Mutations in a helical minibinder against TsaE

The starting design is a 69-residue minibinder that lays two helices against the tRNA threonylcarbamoyladenosine biosynthesis protein TsaE from Chlorobiales. All structures and effects on binding described here are computed estimates, and none has been measured.

Target sequence: MKELFSRSVEQTREYARQFASGLQAGDVVCLNGDLGAGKTEFMRGITQVFDCEEQLSSPTFSIFNIYHGSLRGSPVDLHHFDLYRIEREEELEAIGYAEYLCGPFIAVVEWAEKFPGLLPAQAKKVFIEAAGEHERRIVIDAP

Starting binder sequence: YREELRKLHIKLSDLQKDLFNLFFEPKDIKDKVPPGSEDSKKLQEMADLVVNAFFAVSEMVKIARRMLQ

The two are predicted to dock like this:
Amino acid sequence: MKELFSRSVEQTREYARQFASGLQAGDVVCLNGDLGAGKTEFMRGITQVFDCEEQLSSPTFSIFNIYHGSLRGSPVDLHHFDLYRIEREEELEAIGYAEYLCGPFIAVVEWAEKFPGLLPAQAKKVFIEAAGEHERRIVIDAP
Amino acid sequence: YREELRKLHIKLSDLQKDLFNLFFEPKDIKDKVPPGSEDSKKLQEMADLVVNAFFAVSEMVKIARRMLQ
């Protein structure tokens, strides 16, 4: 478990880039934190490493997005889930969510703590909370 | 032909993503409609049809991905 303190948007993005540089296809990332905690800036840092940041700059009311990027010179897809609006686990089961969480891609799941039973045991967990107006506390629990 | 196959894979992946998200839209509306009403039944029918389309496209995505490996 690693604890980081960010004093700016750019520092949050830098920590995210450092974290994302160690990812590989098959990884699942739980990105947790309240609304406004800094998840978007952390996600932006991740997309910078995957060279797909421009695809993130137009947020929608979607639950699932696919960003087509690259990691270490190889093409790789980034699956981005936001489970905020999902009320029942059965809704995710009906559409086969588990098949789009683990595979030859990287998955980032916001609000994943709503359905902890759907997470693989090896999921990397990132928690972000506000620690002041421009300050963030970031906890990374990953091997 | 690999470049054309990559473009097809991207198009199918984008369609798959759109269908995934579309599955939840009729259900969101259905939650605002009386249970058992005619509108509720029609919205459920749309959600069920989206599931069929989603799984068909998902198989196409898997085929394209395997061909590119």

Helix 1 supplies most of the interface. Binder Ile10 and Asp14 meet target His68, binder Gln16 hydrogen-bonds to target Tyr100, and binder Lys17 lies along a target strand. Further on, binder Phe20, Phe23 and Phe24 cover a largely hydrophobic surface, Asn21 hydrogen-bonds to the target backbone, and Asp28 pairs with target Arg85.

From helix 2, binder Phe54 and Phe55 rest on target Ile95, while binder Ser58, Lys62 and Arg65 reach target Tyr100, Glu99 and Pro104, respectively. Each candidate is a mutation of the parent, meaning the best design up to that point.

Candidate N21S is predicted to bind more loosely than the parent. Binder Asn21, in helix 1, sits against target Ser62 and hydrogen-bonds to the backbone of Ile63 and Phe64. Serine is also polar, but may be too short to span the same distance. The variant cannot be placed reliably on the target, so this explanation rests on the parent's structure alone.

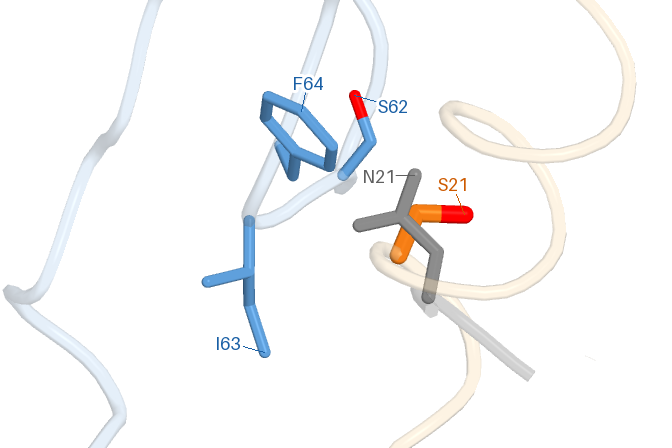
N21S overlaid on the parent's pose, with the old side chain in gray, the new one in orange, and target Ser62, Ile63 and Phe64 in blue. Throughout, dashed lines are the polar contacts of just the one model drawn; the text goes by what most predictions agree on, which may be fewer bonds.

With F54G, the predicted affinity for the target falls. In the parent, the ring of Phe54 extends from helix 2 onto target Ile95 and Tyr100. Glycine removes that hydrophobic surface and also tends to destabilize helices. Either effect could matter, and the candidate's binding mode is too uncertain to separate them.

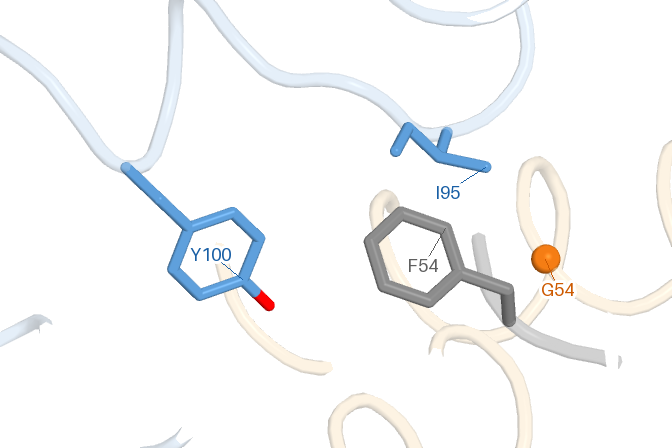
F54G beside target Ile95 and Tyr100.

After F20I, the binder is expected to lose affinity relative to the parent. Binder Phe20, in helix 1, nestles among target Phe64, Phe81 and Ile95. Isoleucine stays hydrophobic, but is shorter and branches close to the backbone, so it probably cannot fill the space as a flat ring does. No dependable complex emerges to confirm this.

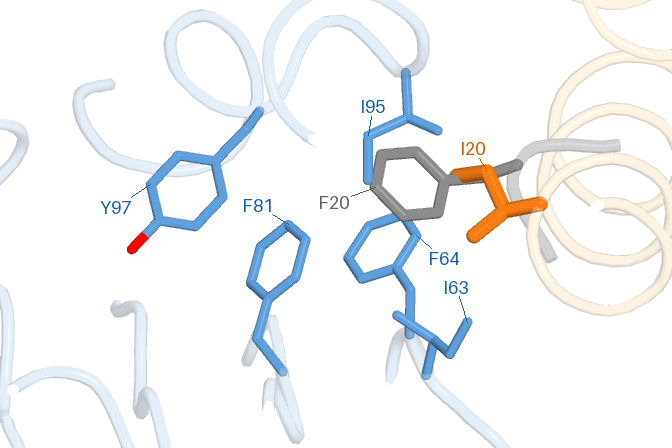
F20I among target Ile63, Phe64, Phe81, Ile95 and Tyr97.

N21M is predicted to be detrimental to binding, compared with the parent. Methionine has the reach that serine lacks, but cannot reproduce the amide's hydrogen bonding to the backbone of target Ile63 and Phe64. Its own contacts are unresolved. Together, the two replacements suggest that binder position 21 needs both a suitable length and a polar tip.

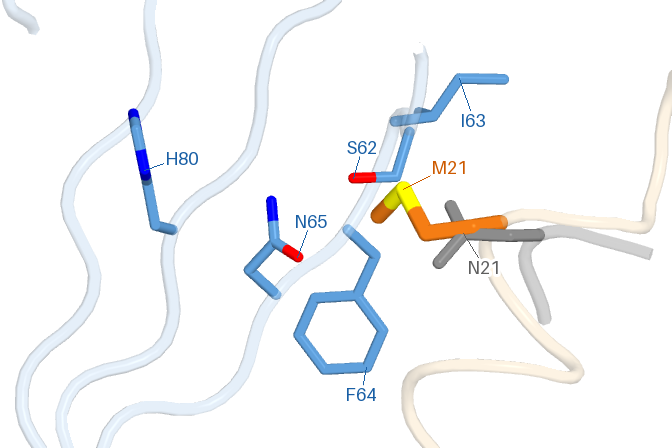
N21M overlaid on the parent's pose, near target Ser62, Ile63, Phe64, Asn65 and His80.

The R65F variant is expected to show weaker binding than the parent. Binder Arg65, near the end of helix 2, leans on Pro104 in a target loop. Aromatic rings often stack well on proline, yet this candidate has no trustworthy docked arrangement. The flexibility or charge of arginine may matter, though the proline contact alone does not explain the loss.

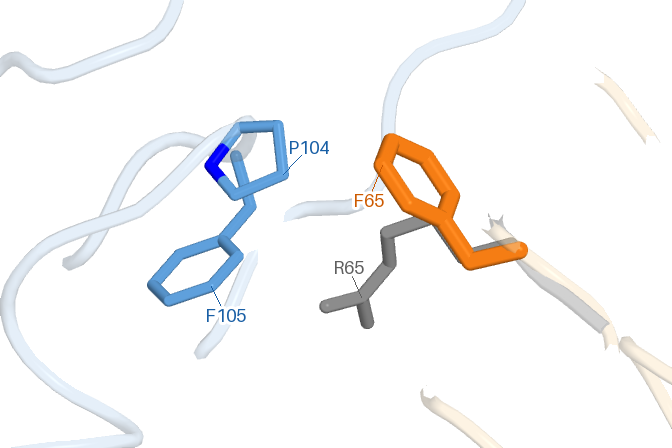
R65F overlaid on the parent's pose, next to target Pro104 and Phe105.

Candidate V51W comes out as a looser binder than the parent in the prediction. Binder Val51, in helix 2, only grazes target Ala94 and Ile95. Tryptophan offers far more surface, but there may be no room for it so close to the target helix. Crowding remains a guess because the variant's placement is uncertain. The starting design is still the parent.

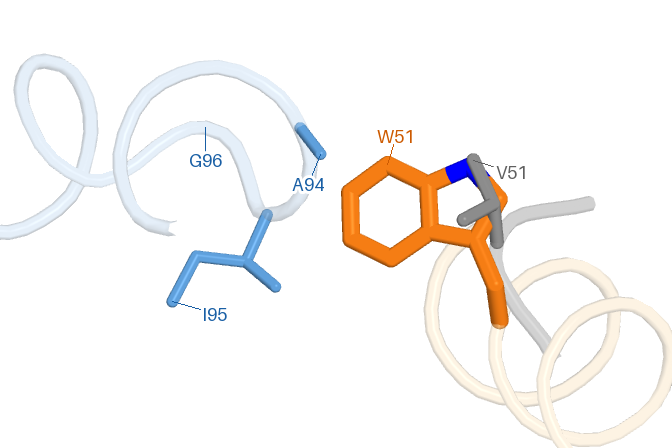
V51W facing target Ala94, Ile95 and Gly96.

With K17A, the computed affinity rises. Binder Lys17, in helix 1, lies across target Phe64, Asn65 and Ile66. Alanine keeps the contacts with the hydrophobic Phe64 and Ile66, and nearby binder Phe20 now also reaches target Tyr97. A small, helix-favoring side chain plausibly lets the helix settle against the strand without having to accommodate a long, charged group. K17A is carried forward.

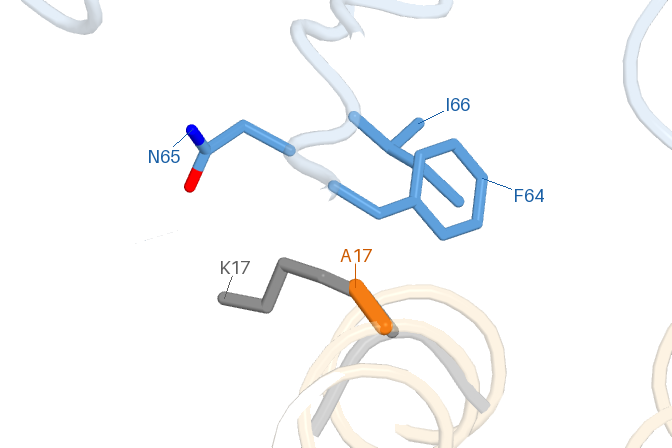
K17A against target Phe64, Asn65 and Ile66.

After F24M, the binder shows a predicted loss in affinity relative to the new parent. Binder Phe24, in helix 1, contacts target Ile63, Ile86 and Glu91. Methionine is nonpolar but narrower and more flexible, and may bridge the two isoleucines less well than a rigid ring. The candidate yields no reliable geometry for checking that idea.

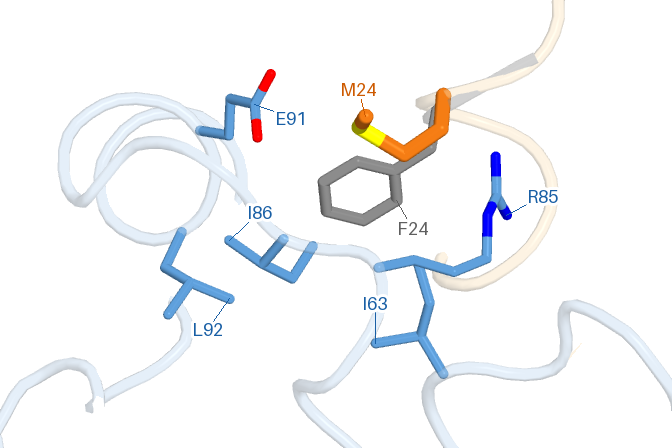
F24M with target Ile63, Arg85, Ile86, Glu91 and Leu92.

Q16M is predicted to benefit binding relative to the parent. Although binder Gln16 hydrogen-bonds to target Tyr100 in the starting design, in the current parent it only brushes that residue and Ile66. Methionine at this helix 1 position settles against Tyr100. Its sulfur-containing, nonpolar chain probably suits the aromatic ring better than a poorly engaged amide does. Q16M joins K17A in the parent.

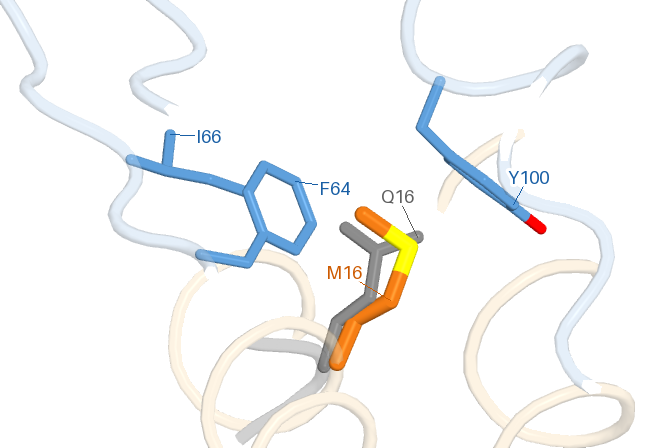
Q16M near target Phe64, Ile66 and Tyr100.

The F20Y variant is expected to bind more weakly than the parent. Tyrosine keeps the contacts with target Phe64, Phe81 and Ile95 but loses those with Ile63 and Tyr97, and binder Ser58 no longer packs against target Tyr100. The added hydroxyl may be hard to house in this hydrophobic pocket, shifting the ring and the surrounding interface.

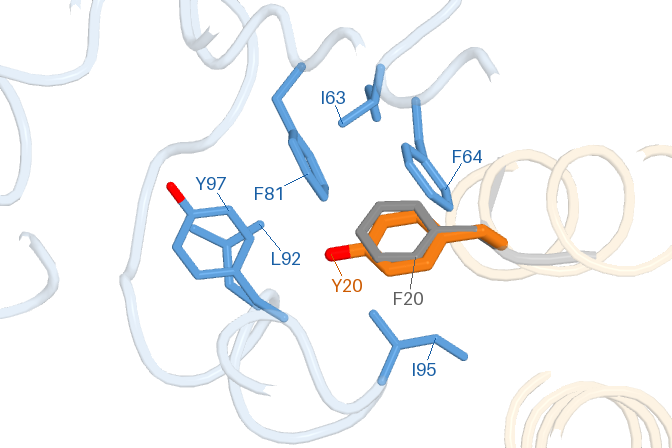
F20Y among target Ile63, Phe64, Phe81, Leu92, Ile95 and Tyr97.

For candidate S58Y, the prediction is looser binding than the parent's. Binder Ser58, in helix 2, touches target Tyr100 and hydrogen-bonds to it. Tyrosine still touches Tyr100, but its hydrogen bond goes to target Glu99, and the salt bridge between Glu99 and binder Lys62 disappears. The larger residue seems to gain its new partner at the expense of more useful interactions.

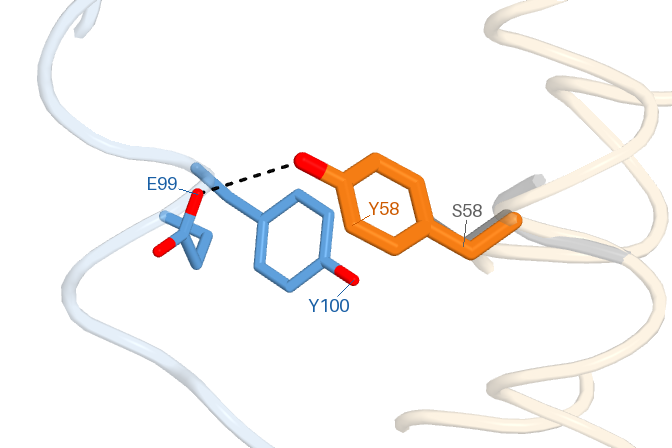
S58Y beside target Glu99 and Tyr100.

With F54Y, the modelled affinity stays about where it was. The binder's ring remains on target Ile95 and Tyr100, and a hydrogen bond to the Ile95 backbone is added. That bond may only repay the cost of taking the hydroxyl out of water. Alongside F54G, this suggests that the ring is what counts here. The parent keeps Phe54.

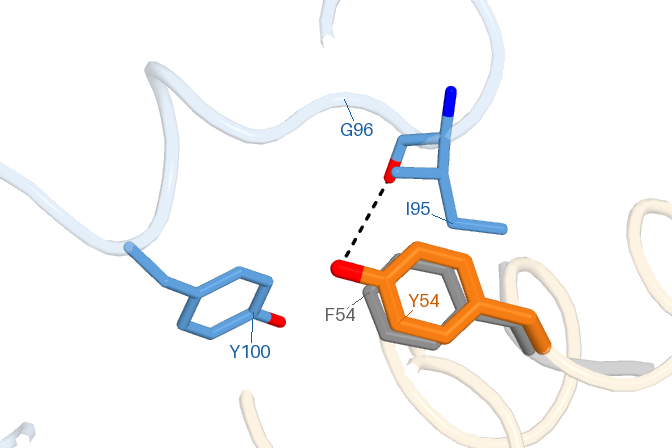
F54Y with target Ile95, Gly96 and Tyr100.

After H9Y, the binder is expected to gain affinity over the parent. Binder His9, early in helix 1, makes only marginal contact with Asp77 on a target strand. Tyrosine both rests against Asp77 and hydrogen-bonds to it. Its greater length likely brings a good donor within range of the carboxylate, securing this end of the interface. H9Y is carried forward with Q16M/K17A.

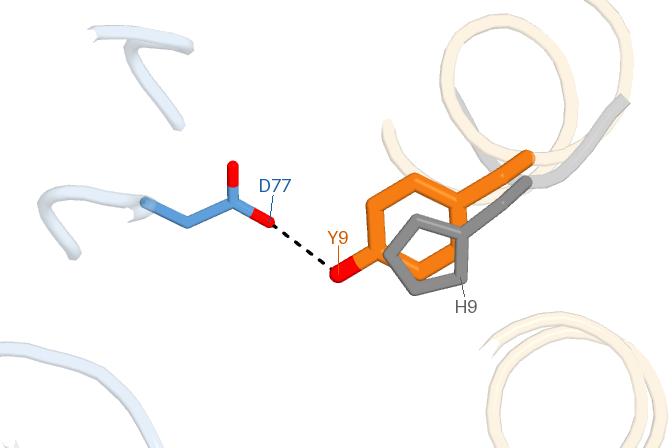
H9Y next to target Asp77.

F23V is predicted to be roughly neutral for binding, relative to the parent. Valine at this helix 1 position preserves the contact that binder Phe23 makes with target Ile95, so a smaller hydrophobic residue appears sufficient. Binder Phe20 loses touch with target Tyr97 at no evident cost, which argues against that contact being decisive by itself. Phe23 stays in the parent.

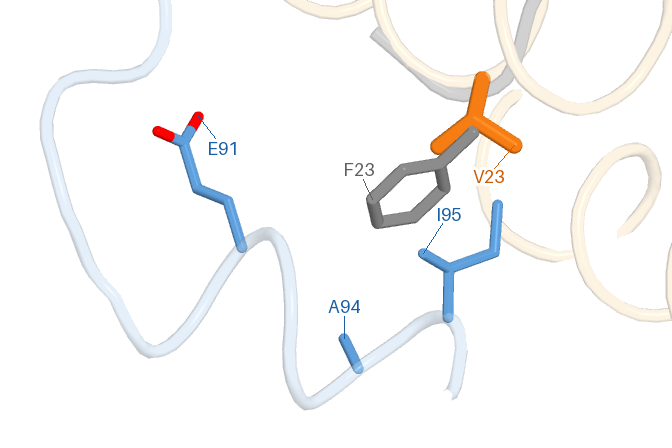
F23V facing target Glu91, Ala94 and Ile95.

The F20W variant is computed to bind more weakly than the parent. Tryptophan retains target Phe64, Phe81, Ile95 and Tyr97, adds Ile63 and Leu92, and hydrogen-bonds to the Ile95 backbone. Elsewhere, a close approach of like charges between binder Asp31 and target Glu87 is relieved, while binder Ser58 loses its packing against target Tyr100. Most of these changes look favorable, so the contacts explain the result poorly. The bulkier ring may strain the fit.

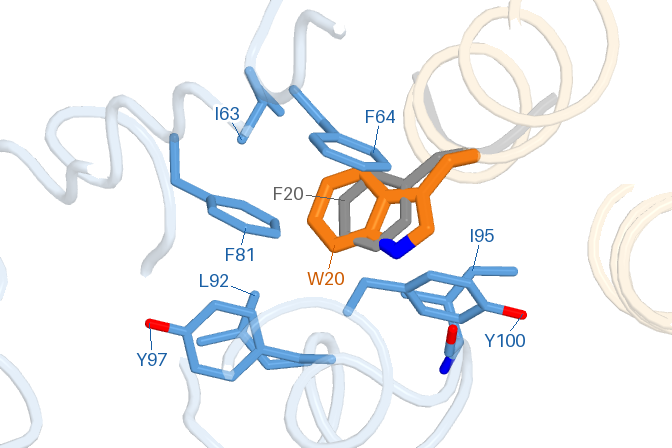
F20W among target Ile63, Phe64, Phe81, Leu92, Ile95, Tyr97 and Tyr100.

Candidate K62R is predicted to bind about on par with the parent. Arginine maintains the salt bridge from helix 2 to target Glu99 and adds a hydrogen bond to target Tyr100. The positive charge common to both residues is probably the useful feature, with the extra bond contributing little. The parent retains Lys62.

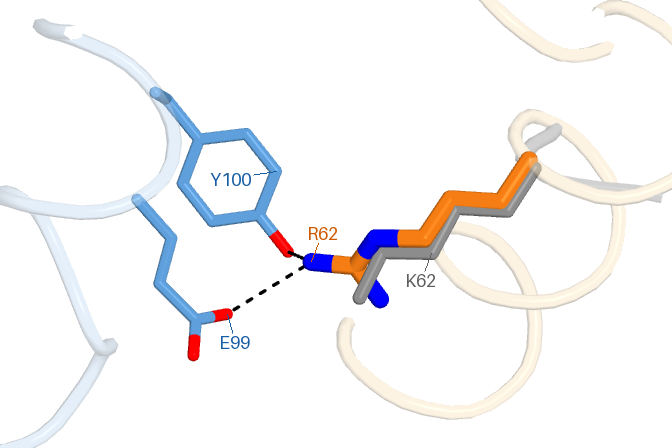
K62R beside target Glu99 and Tyr100.

With K27L, the predicted affinity rises. Binder Lys27, in helix 1, scarcely engages target Glu91 despite their opposite charges, whereas leucine packs against it. Binder Phe23 now contacts Glu91 too, and binder Asp31 forms a salt bridge with target Arg88. Leucine may fit against the nonpolar stem of the glutamate and help seat the neighboring stretch of binder. K27L becomes part of the parent.

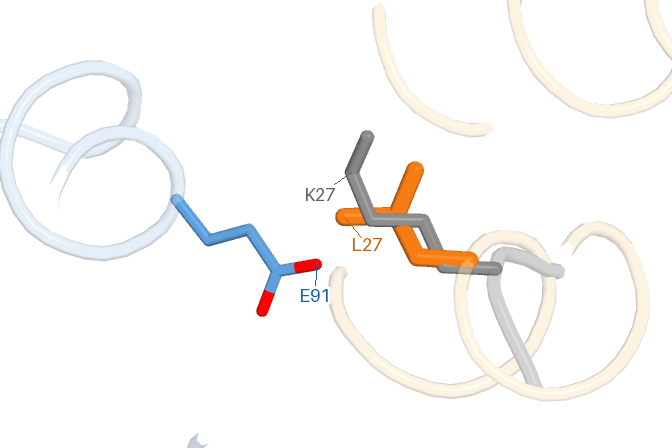
K27L next to target Glu91.

After F20M, a loss in affinity is expected relative to the parent. Methionine still meets target Phe64, Phe81 and Ile95, and exchanges Tyr97 for Tyr100. The pocket remains occupied, but a flexible chain presumably matches its aromatic walls less well than phenylalanine does. The binder keeps Phe20.

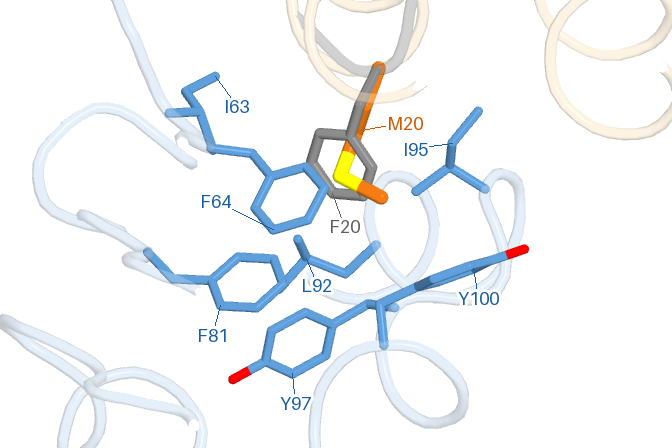
F20M among target Ile63, Phe64, Phe81, Leu92, Ile95, Tyr97 and Tyr100.

The best design of the series is H9Y/Q16M/K17A/K27L. It is predicted to bind far better than the starting design, and its interface is modelled with confidence.

Final binder sequence: YREELRKLYIKLSDLMADLFNLFFEPLDIKDKVPPGSEDSKKLQEMADLVVNAFFAVSEMVKIARRMLQ

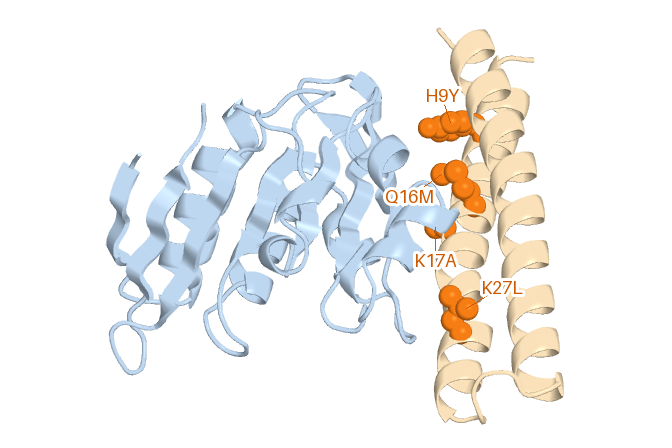
The whole final complex, with the target in pale blue, the binder in pale orange, and the side chains changed by H9Y/Q16M/K17A/K27L as orange spheres.

For this face of TsaE, the predictions favor a closely fitted aromatic core with a polar anchor beside it. Binder position 20 prefers phenylalanine against target Phe64, Phe81 and Ile95, ahead of isoleucine, methionine, tyrosine and tryptophan. Binder position 24 prefers phenylalanine to methionine, and position 54 accepts phenylalanine or tyrosine over target Ile95 and Tyr100. Binder Asn21 provides the anchor to the target backbone, while position 23 tolerates a smaller hydrophobic residue.

Around that core, the favored binder has a small residue at 17 against the target strand, methionine at 16 on target Tyr100, leucine at 27 on target Glu91, and tyrosine at 9 reaching target Asp77. On helix 2, it keeps serine at 58, lysine or arginine at 62 for target Glu99, and arginine over phenylalanine at 65. The predictions argue against removing the core rings, giving up the amide at 21, or putting large aromatics at 51 and 58. They also give little reason to pursue extra hydrogen bonds where a side chain already fits.